The binder covered a surface of PTS sugar transporter subunit IIB, from Bacillota, where helices and neighbouring loops present a mix of nonpolar, polar and charged side chains.

Target sequence: MKILLVCAGGMSTSILMNKMKKYWASIEVPLDVEAVGLAEYNEHYQDFDVILIGPQVSYRQSMIEKETGKPCAAINSTDYALGNCDRIYEQVKTLYEEMENA

Starting minibinder: NNYISEEFKEGMRMLGMVIMEFYEGVKELEDKLDKKELKKVKKDAEKSMQKWLEQFLEEVGNKKDFFNFLDELAKYLGIDKVVKKVKKKAN

Predicted structure:
Amino acid sequence: MKILLVCAGGMSTSILMNKMKKYWASIEVPLDVEAVGLAEYNEHYQDFDVILIGPQVSYRQSMIEKETGKPCAAINSTDYALGNCDRIYEQVKTLYEEMENA
Amino acid sequence: NNYISEEFKEGMRMLGMVIMEFYEGVKELEDKLDKKELKKVKKDAEKSMQKWLEQFLEEVGNKKDFFNFLDELAKYLGIDKVVKKVKKKAN
Repeated sequence: MKILLVCAGGMSTSILMNKMKKYWASIEVPLDVEAVGLAEYNEHYQDFDVILIGPQVSYRQSMIEKETGKPCAAINSTDYALGNCDRIYEQVKTLYEEMENA
Repeated sequence: NNYISEEFKEGMRMLGMVIMEFYEGVKELEDKLDKKELKKVKKDAEKSMQKWLEQFLEEVGNKKDFFNFLDELAKYLGIDKVVKKVKKKAN
């Protein structure tokens, strides 16, 4: 899975990405995840399949969707805060289904 | 506050970081947007923070501890207005 996480740079992003890497490894699914900021996602999105949007930058979701043309989802606030990677994984699966049916 | 689960405590630490990061996102755009656009983005970020906190409140089991945490953050982050709006919707 190739996922671009759009967020504001910070410790919350690093914590979530580490939890995601552990969870994907535990279910034996290959993961390539990169985190970028609002100033940078336009330079990076093309190498990724789907976009997850952190709650701290969700106010830019419509712009990110318009500029990238990629399947995007904002991570639920509780799932982000608690690192509910099983629920985040299901969001990613839905994005991949949207990509395949487009 | 007598007892708070470890999951709730971890969630509260993450929430504090995310609140600060709403403003870091606005900062990342300072060189790309003019003054008028930045004012609108900051307003949108504050509305997004309010909605995010309201969603978290609906899923958290201990509203008293959540409000106490928000009151502490308001002292440091200048978010008194957002915190008041979140508390108003809860009542």

Initially, binder helix 1 ran across target S12, I15, Y80, Q56 and Y59, while helix 2 lay against target Y59, P55, S77, T78 and A81. All structures and outcomes here were computed, not measured. Each trial edited the best design so far, called the reference, and was compared with it.

In trial 1, with E24N and Q55H, the complex was predicted to form less readily. Binder E24 had grazed target A8, and binder Q55 had hydrogen-bonded to target S77. The variant could not be placed reliably, so neither edit could be singled out.

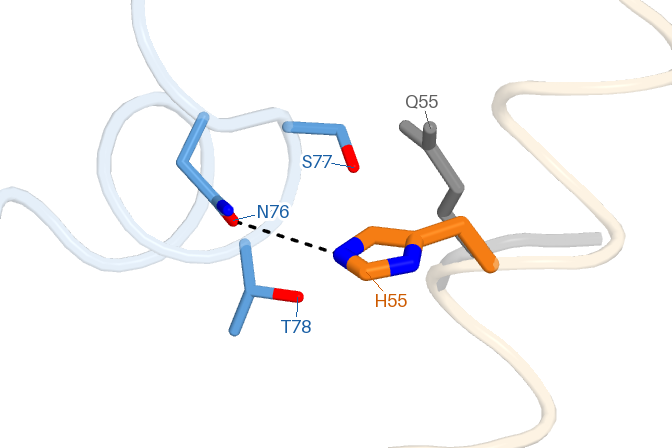
Binder edit Q55H near target N76, S77 and T78, with the old side chain gray, the new one orange and target residues blue. Dashes in these pictures mark polar contacts in a single prediction; the description keeps to bonds found in a majority of the models.

The predicted outcome of E7K and F22M in trial 2 was a gain in binding. Binder K7 rested against target L82, which glutamate had only brushed, while binder M22 kept target Q56 and Y59 but gave up P55. Binder V18 and F56 gained contacts with target P55 and L82, respectively, and this packing may have outweighed the hydrogen bonds lost along helix 1. Both edits were kept.

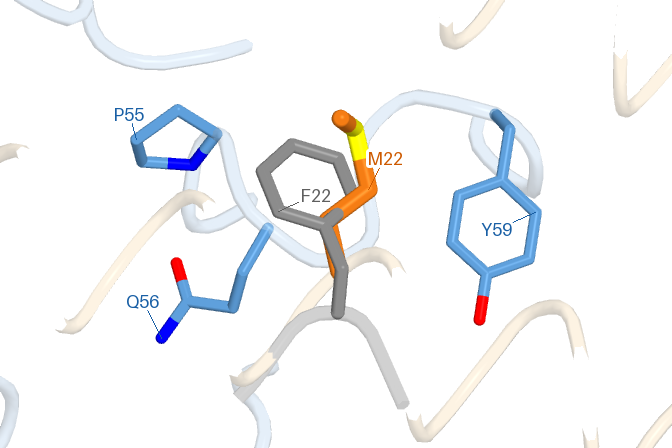
Binder edit F22M beside target P55, Q56 and Y59.

For Q55E in trial 3, the computed binding outlook was positive. The binder's glutamine now sat loosely near target N76, S77 and T78, whereas glutamate hydrogen-bonded to N76, plausibly because a carboxylate is a good acceptor for an asparagine amide. The edit was carried forward.

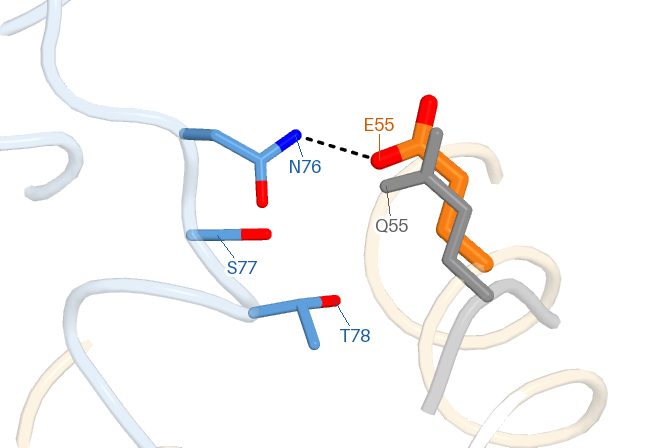
Binder edit Q55E beside target N76, S77 and T78.

With E10G and M14L in trial 4, the complex was expected to form far less readily. Binder E10 had been marginal to the interface, but M14 had nestled among target S12, I15, Y80 and A81. No dependable arrangement emerged. Branched leucine may have fitted that site poorly, or glycine may have loosened the helix.

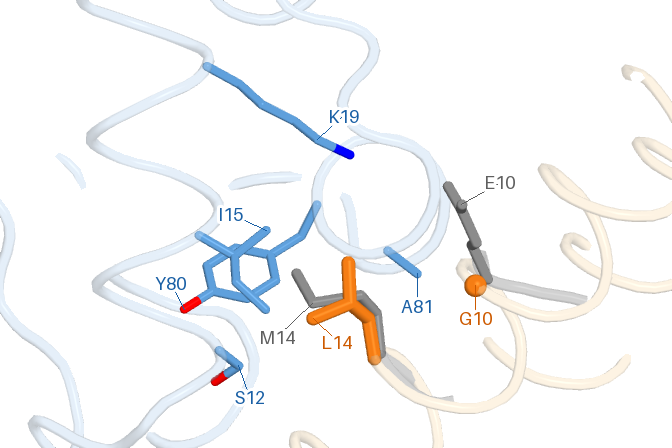
Binder edits M14L and E10G with target S12, I15, K19, Y80 and A81.

The modelled outcome of E10W and E21I in trial 5 was a large loss of binding. Binder E21 had hydrogen-bonded to target S12 and Q56, which an isoleucine side chain cannot do, and tryptophan added bulk where binder E10 had skimmed target A81. Either could have mattered, as the variant's position was uncertain.

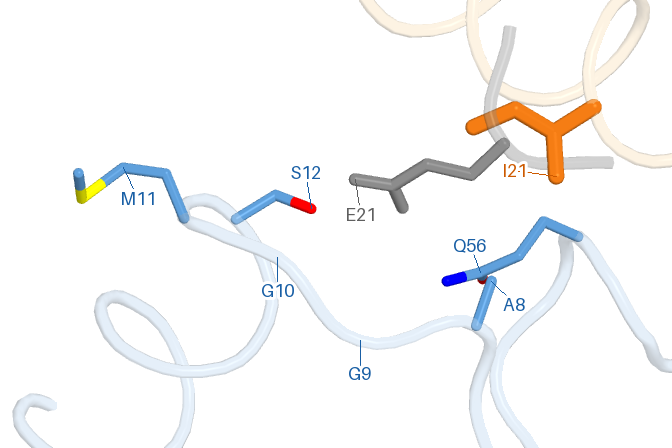
Binder edit E21I with target A8, M11, S12 and Q56.

For S48E in trial 6, the predicted binding outlook was negative. Binder S48 had lightly touched target S58, and glutamate found no lasting partner. So small a change in contacts did not explain the loss.

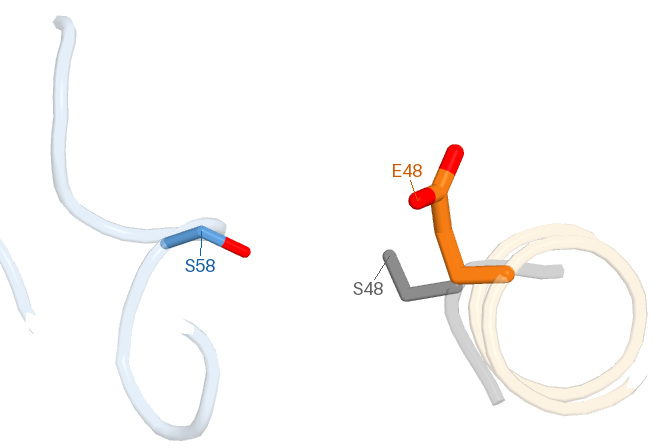
Binder edit S48E near target S58.

With L29Y in trial 7, the complex was predicted to form less readily. Binder L29 had lain at the edge of target Y59 and R60, and tyrosine added a hydrogen bond to R60. Accommodating the larger ring may have cost more than that bond returned.

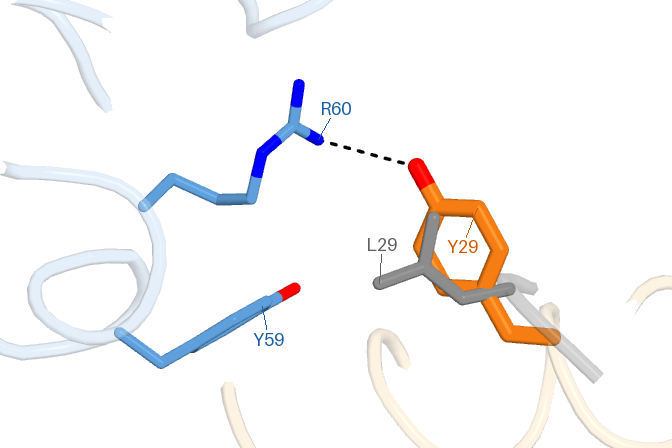
Binder edit L29Y beside target Y59 and R60.

In trial 8, L29E and W52Q produced a predicted gain in binding. Binder E29 formed a salt bridge with target R60 and a hydrogen bond to target Y59. Binder Q52 preserved tryptophan's packing against target P55 and S77 while adding hydrogen bonds to the P55 backbone and S58. Binder A45, S48 and F56 also gained contacts. Both edits appeared to suit the polar groups of this target loop, and both entered the reference, their separate contributions unknown.

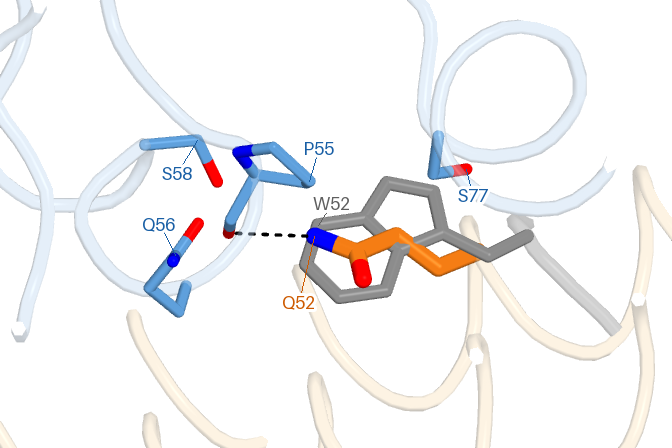
Binder edit W52Q among target P55, Q56, S58 and S77.

For V26L in trial 9, the modelled binding outlook was neutral. Valine and leucine both lay against target Y59, suggesting that the extra carbon offered little. The reference retained V26.

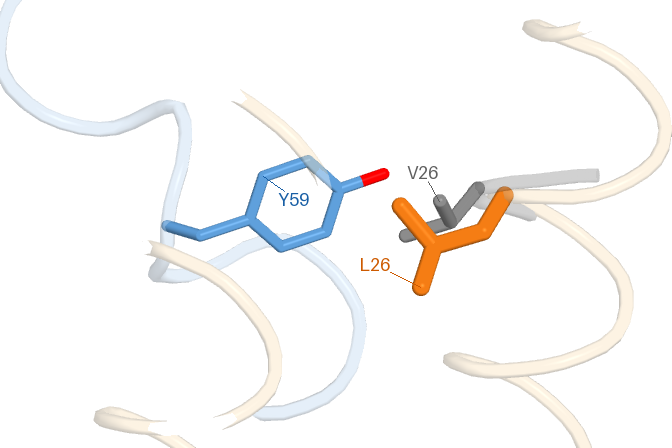
Binder edit V26L beside target Y59.

With F56H in trial 10, the complex was expected to form far less readily. Binder F56 had covered target T78, A81 and L82, and the variant had no trustworthy placement. The smaller, more polar histidine ring was probably a poor match for this largely nonpolar patch.

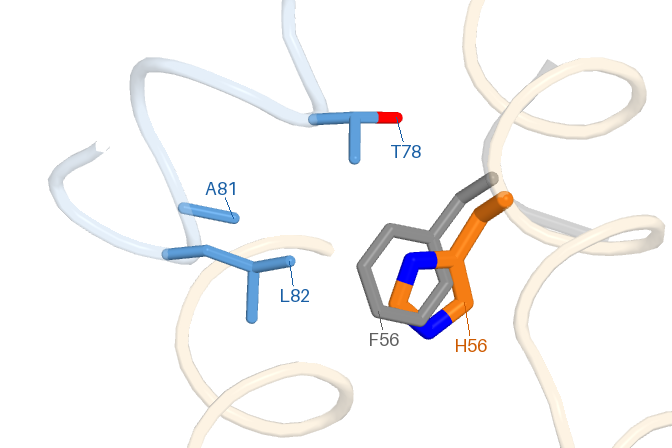
Binder edit F56H with target T78, A81 and L82.

The computed outcome of D31K in trial 11 was a gain in binding. Neither side chain contacted the target consistently. Elsewhere, binder E29 gained packing against target Y59, and binder E10 lost a salt bridge to target K19. These shifts gave no clear explanation, and the charge reversal may have acted indirectly. The edit was kept.

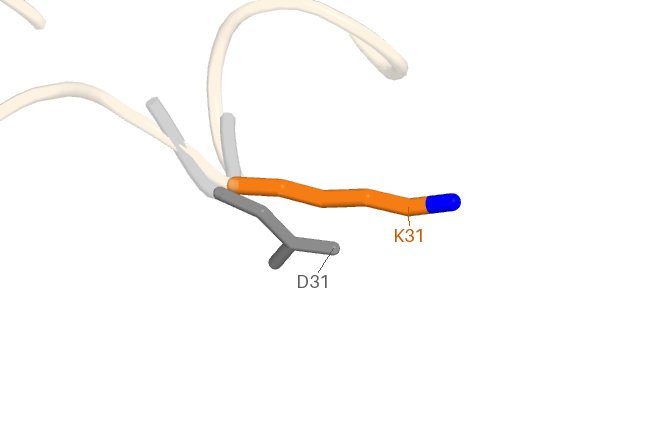
Binder edit D31K, with no target residue close enough to be drawn.

For E29I and E59Y in trial 12, the predicted binding outlook was neutral. Binder I29 exchanged glutamate's polar bonds for packing against target L38 and R60, while tyrosine at binder position 59 maintained contact with target T78. New hydrogen bonds involving backbone atoms at the helix 1 interface may have offset the lost salt bridge. Neither edit was adopted.

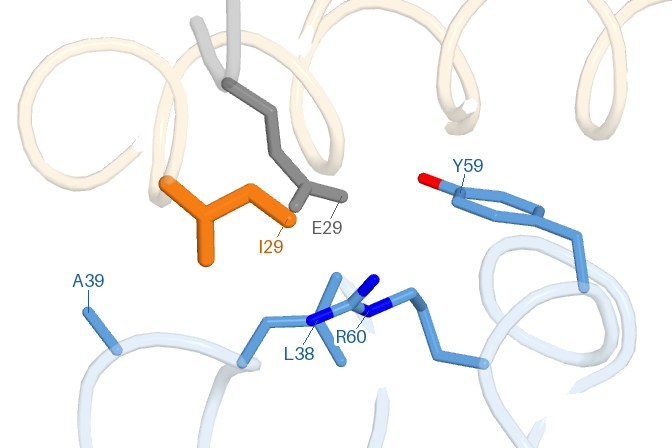
Binder edit E29I with target L38, A39, Y59 and R60.

With V41F and Q52S in trial 13, the complex was predicted to form much less readily. Binder F41 still met target Y59, but binder S52 hydrogen-bonded to target S77 in place of S58 and the P55 backbone. Serine was probably too short to span that loop. The bulkier F41 may also have disturbed its neighbours, since binder M22 lost contact with target Y59.

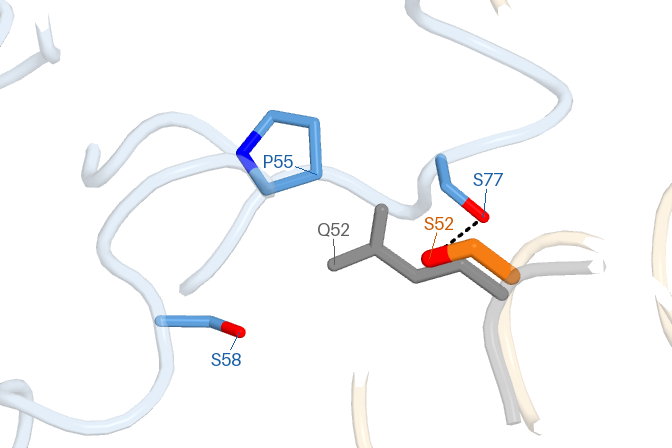
Binder edit Q52S among target P55, S58 and S77.

In trial 14, S48E and V60M gave a modelled gain in binding. Binder E48 kept serine's hydrogen bond to target S58 and added packing against S58 and Y59, while binder M60 lacked valine's faint contact with target L82. S48E alone had been unfavorable in trial 6, so intervening edits, perhaps nearby W52Q, may have changed its setting, although V60M could also have contributed. Both edits were carried forward.

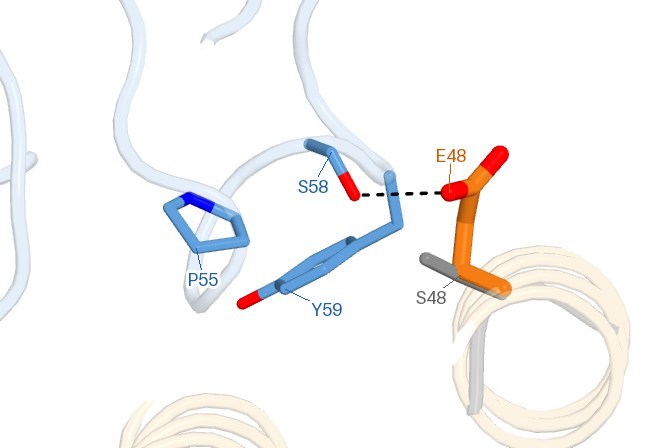
Binder edit S48E with target P55, S58 and Y59.

For L33Y in trial 15, the computed binding outlook was negative. Leucine in this binder loop had hardly reached target R60, whereas tyrosine hydrogen-bonded to it. The contacts left the loss unexplained, but as in trial 7, a tyrosine bond to this arginine did not ensure a better design.

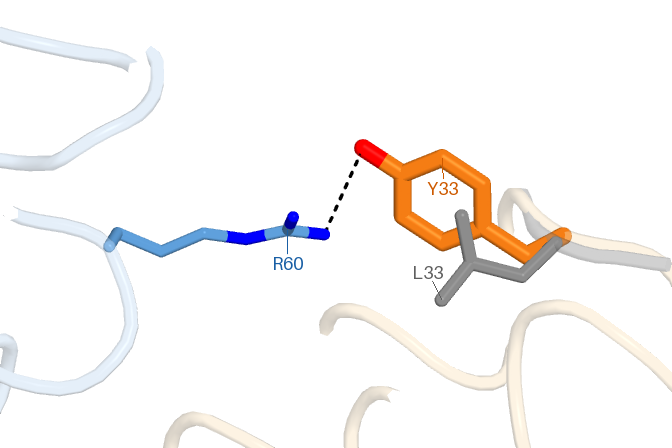
Binder edit L33Y near target R60.

With E59A and Y76E in trial 16, the complex was expected to form less readily. Alanine surrendered most of binder E59's packing against target T78. Binder position 76, in helix 3, had no stable target contact before or after, so any effect there was presumably indirect, through the fold or overall charge.

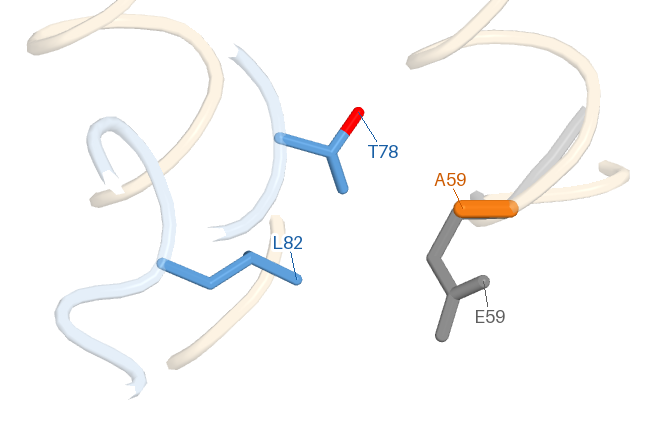
Binder edit E59A near target T78 and L82.

The predicted outcome of Q52L and F56E in trial 17 was a large loss of binding. Leucine could not reproduce binder Q52's hydrogen bonds to target P55 and S58, and glutamate put a charge where binder F56 had covered target T78, A81 and L82. The variant could not be positioned with confidence, and either mismatch could have been responsible.

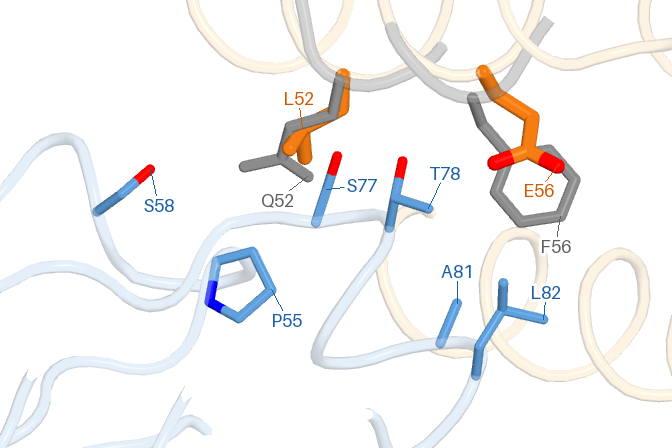
Binder edits Q52L and F56E with target P55, S58, S77, T78, A81 and L82.

For M22R in trial 18, the modelled binding outlook was strongly negative. Arginine retained methionine's contacts with target Q56 and Y59 and hydrogen-bonded to the target P55 backbone, but binder Q52 lost its packing against that proline. A long, charged side chain may have crowded the site or been costly to remove from water.

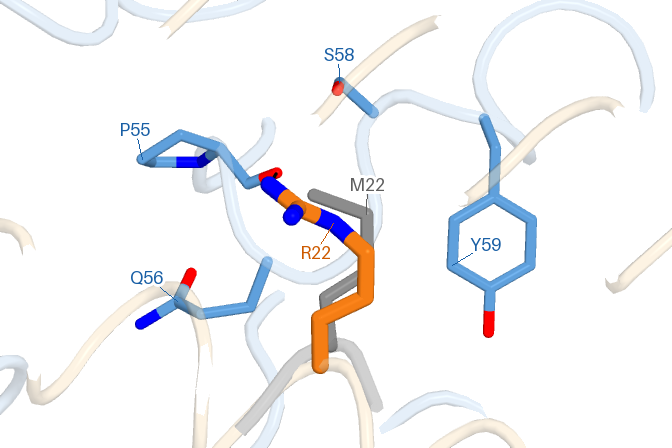
Binder edit M22R among target P55, Q56, S58 and Y59.

With M14H and D44E in trial 19, the complex was predicted to form far less readily. Binder H14 contacted target A81 and bonded to its backbone, but lost methionine's reach to target S12, I15 and Y80. Binder K7, M17 and E21 also lost contacts. Binder position 44 remained at the fringe of target Y59, making M14H the likelier cause, although it was not tested alone.

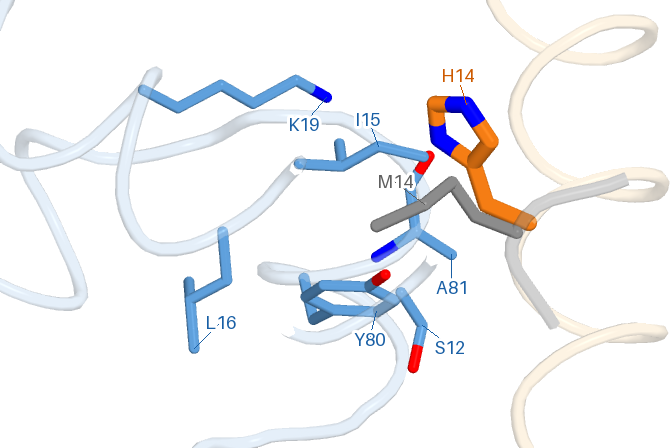
Binder edit M14H with target S12, I15, Y80 and A81.

The best design was the reference established in trial 14, carrying E7K, F22M, L29E, D31K, S48E, W52Q, Q55E and V60M. It was predicted to bind far better than the start, and its interface was modelled with confidence.

Final sequence: NNYISEKFKEGMRMLGMVIMEMYEGVKEEEKKLDKKELKKVKKDAEKEMQKQLEEFLEEMGNKKDFFNFLDELAKYLGIDKVVKKVKKKAN

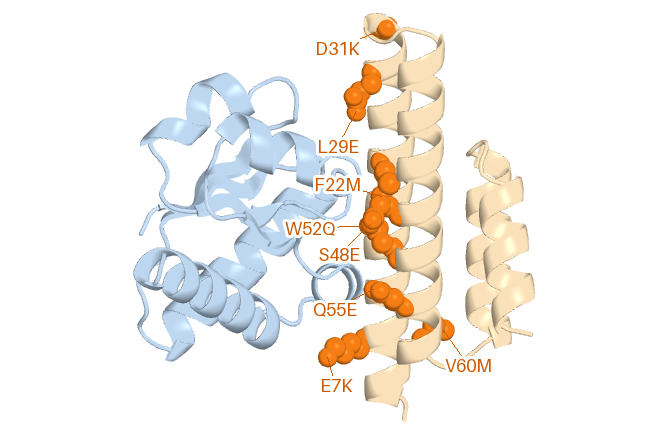
The whole final complex, with the target pale blue, the binder pale orange and side chains that differ from the start as orange spheres.

Overall, the predictions favored nonpolar side chains against the target's helices: methionine at binder position 14 for target S12, I15, Y80 and A81, and phenylalanine at binder position 56 for target T78, A81 and L82. Around target Y59 they favored aliphatic packing from binder M22, V26, V41 and A45. Polar partners completed the interface, with binder E21 meeting target S12 and Q56, binder E29 meeting target Y59 and R60, and binder E48 and Q52 meeting target S58, the glutamine also reaching the target P55 backbone. Binder K7, K31 and E55 accompanied gains as well. Many of these preferences rested on paired edits, and binder position 29 also accepted isoleucine alongside E59Y.

The predictions argued against histidine at binder position 56, arginine at 22 and tyrosine at 29 or 33, and, less directly, against replacing binder M14, E21 or Q52, placing a charge at 56 or shortening E59. They tended to favor new hydrogen bonds that preserved the surrounding packing, and an added bond alone was no guarantee of a predicted gain.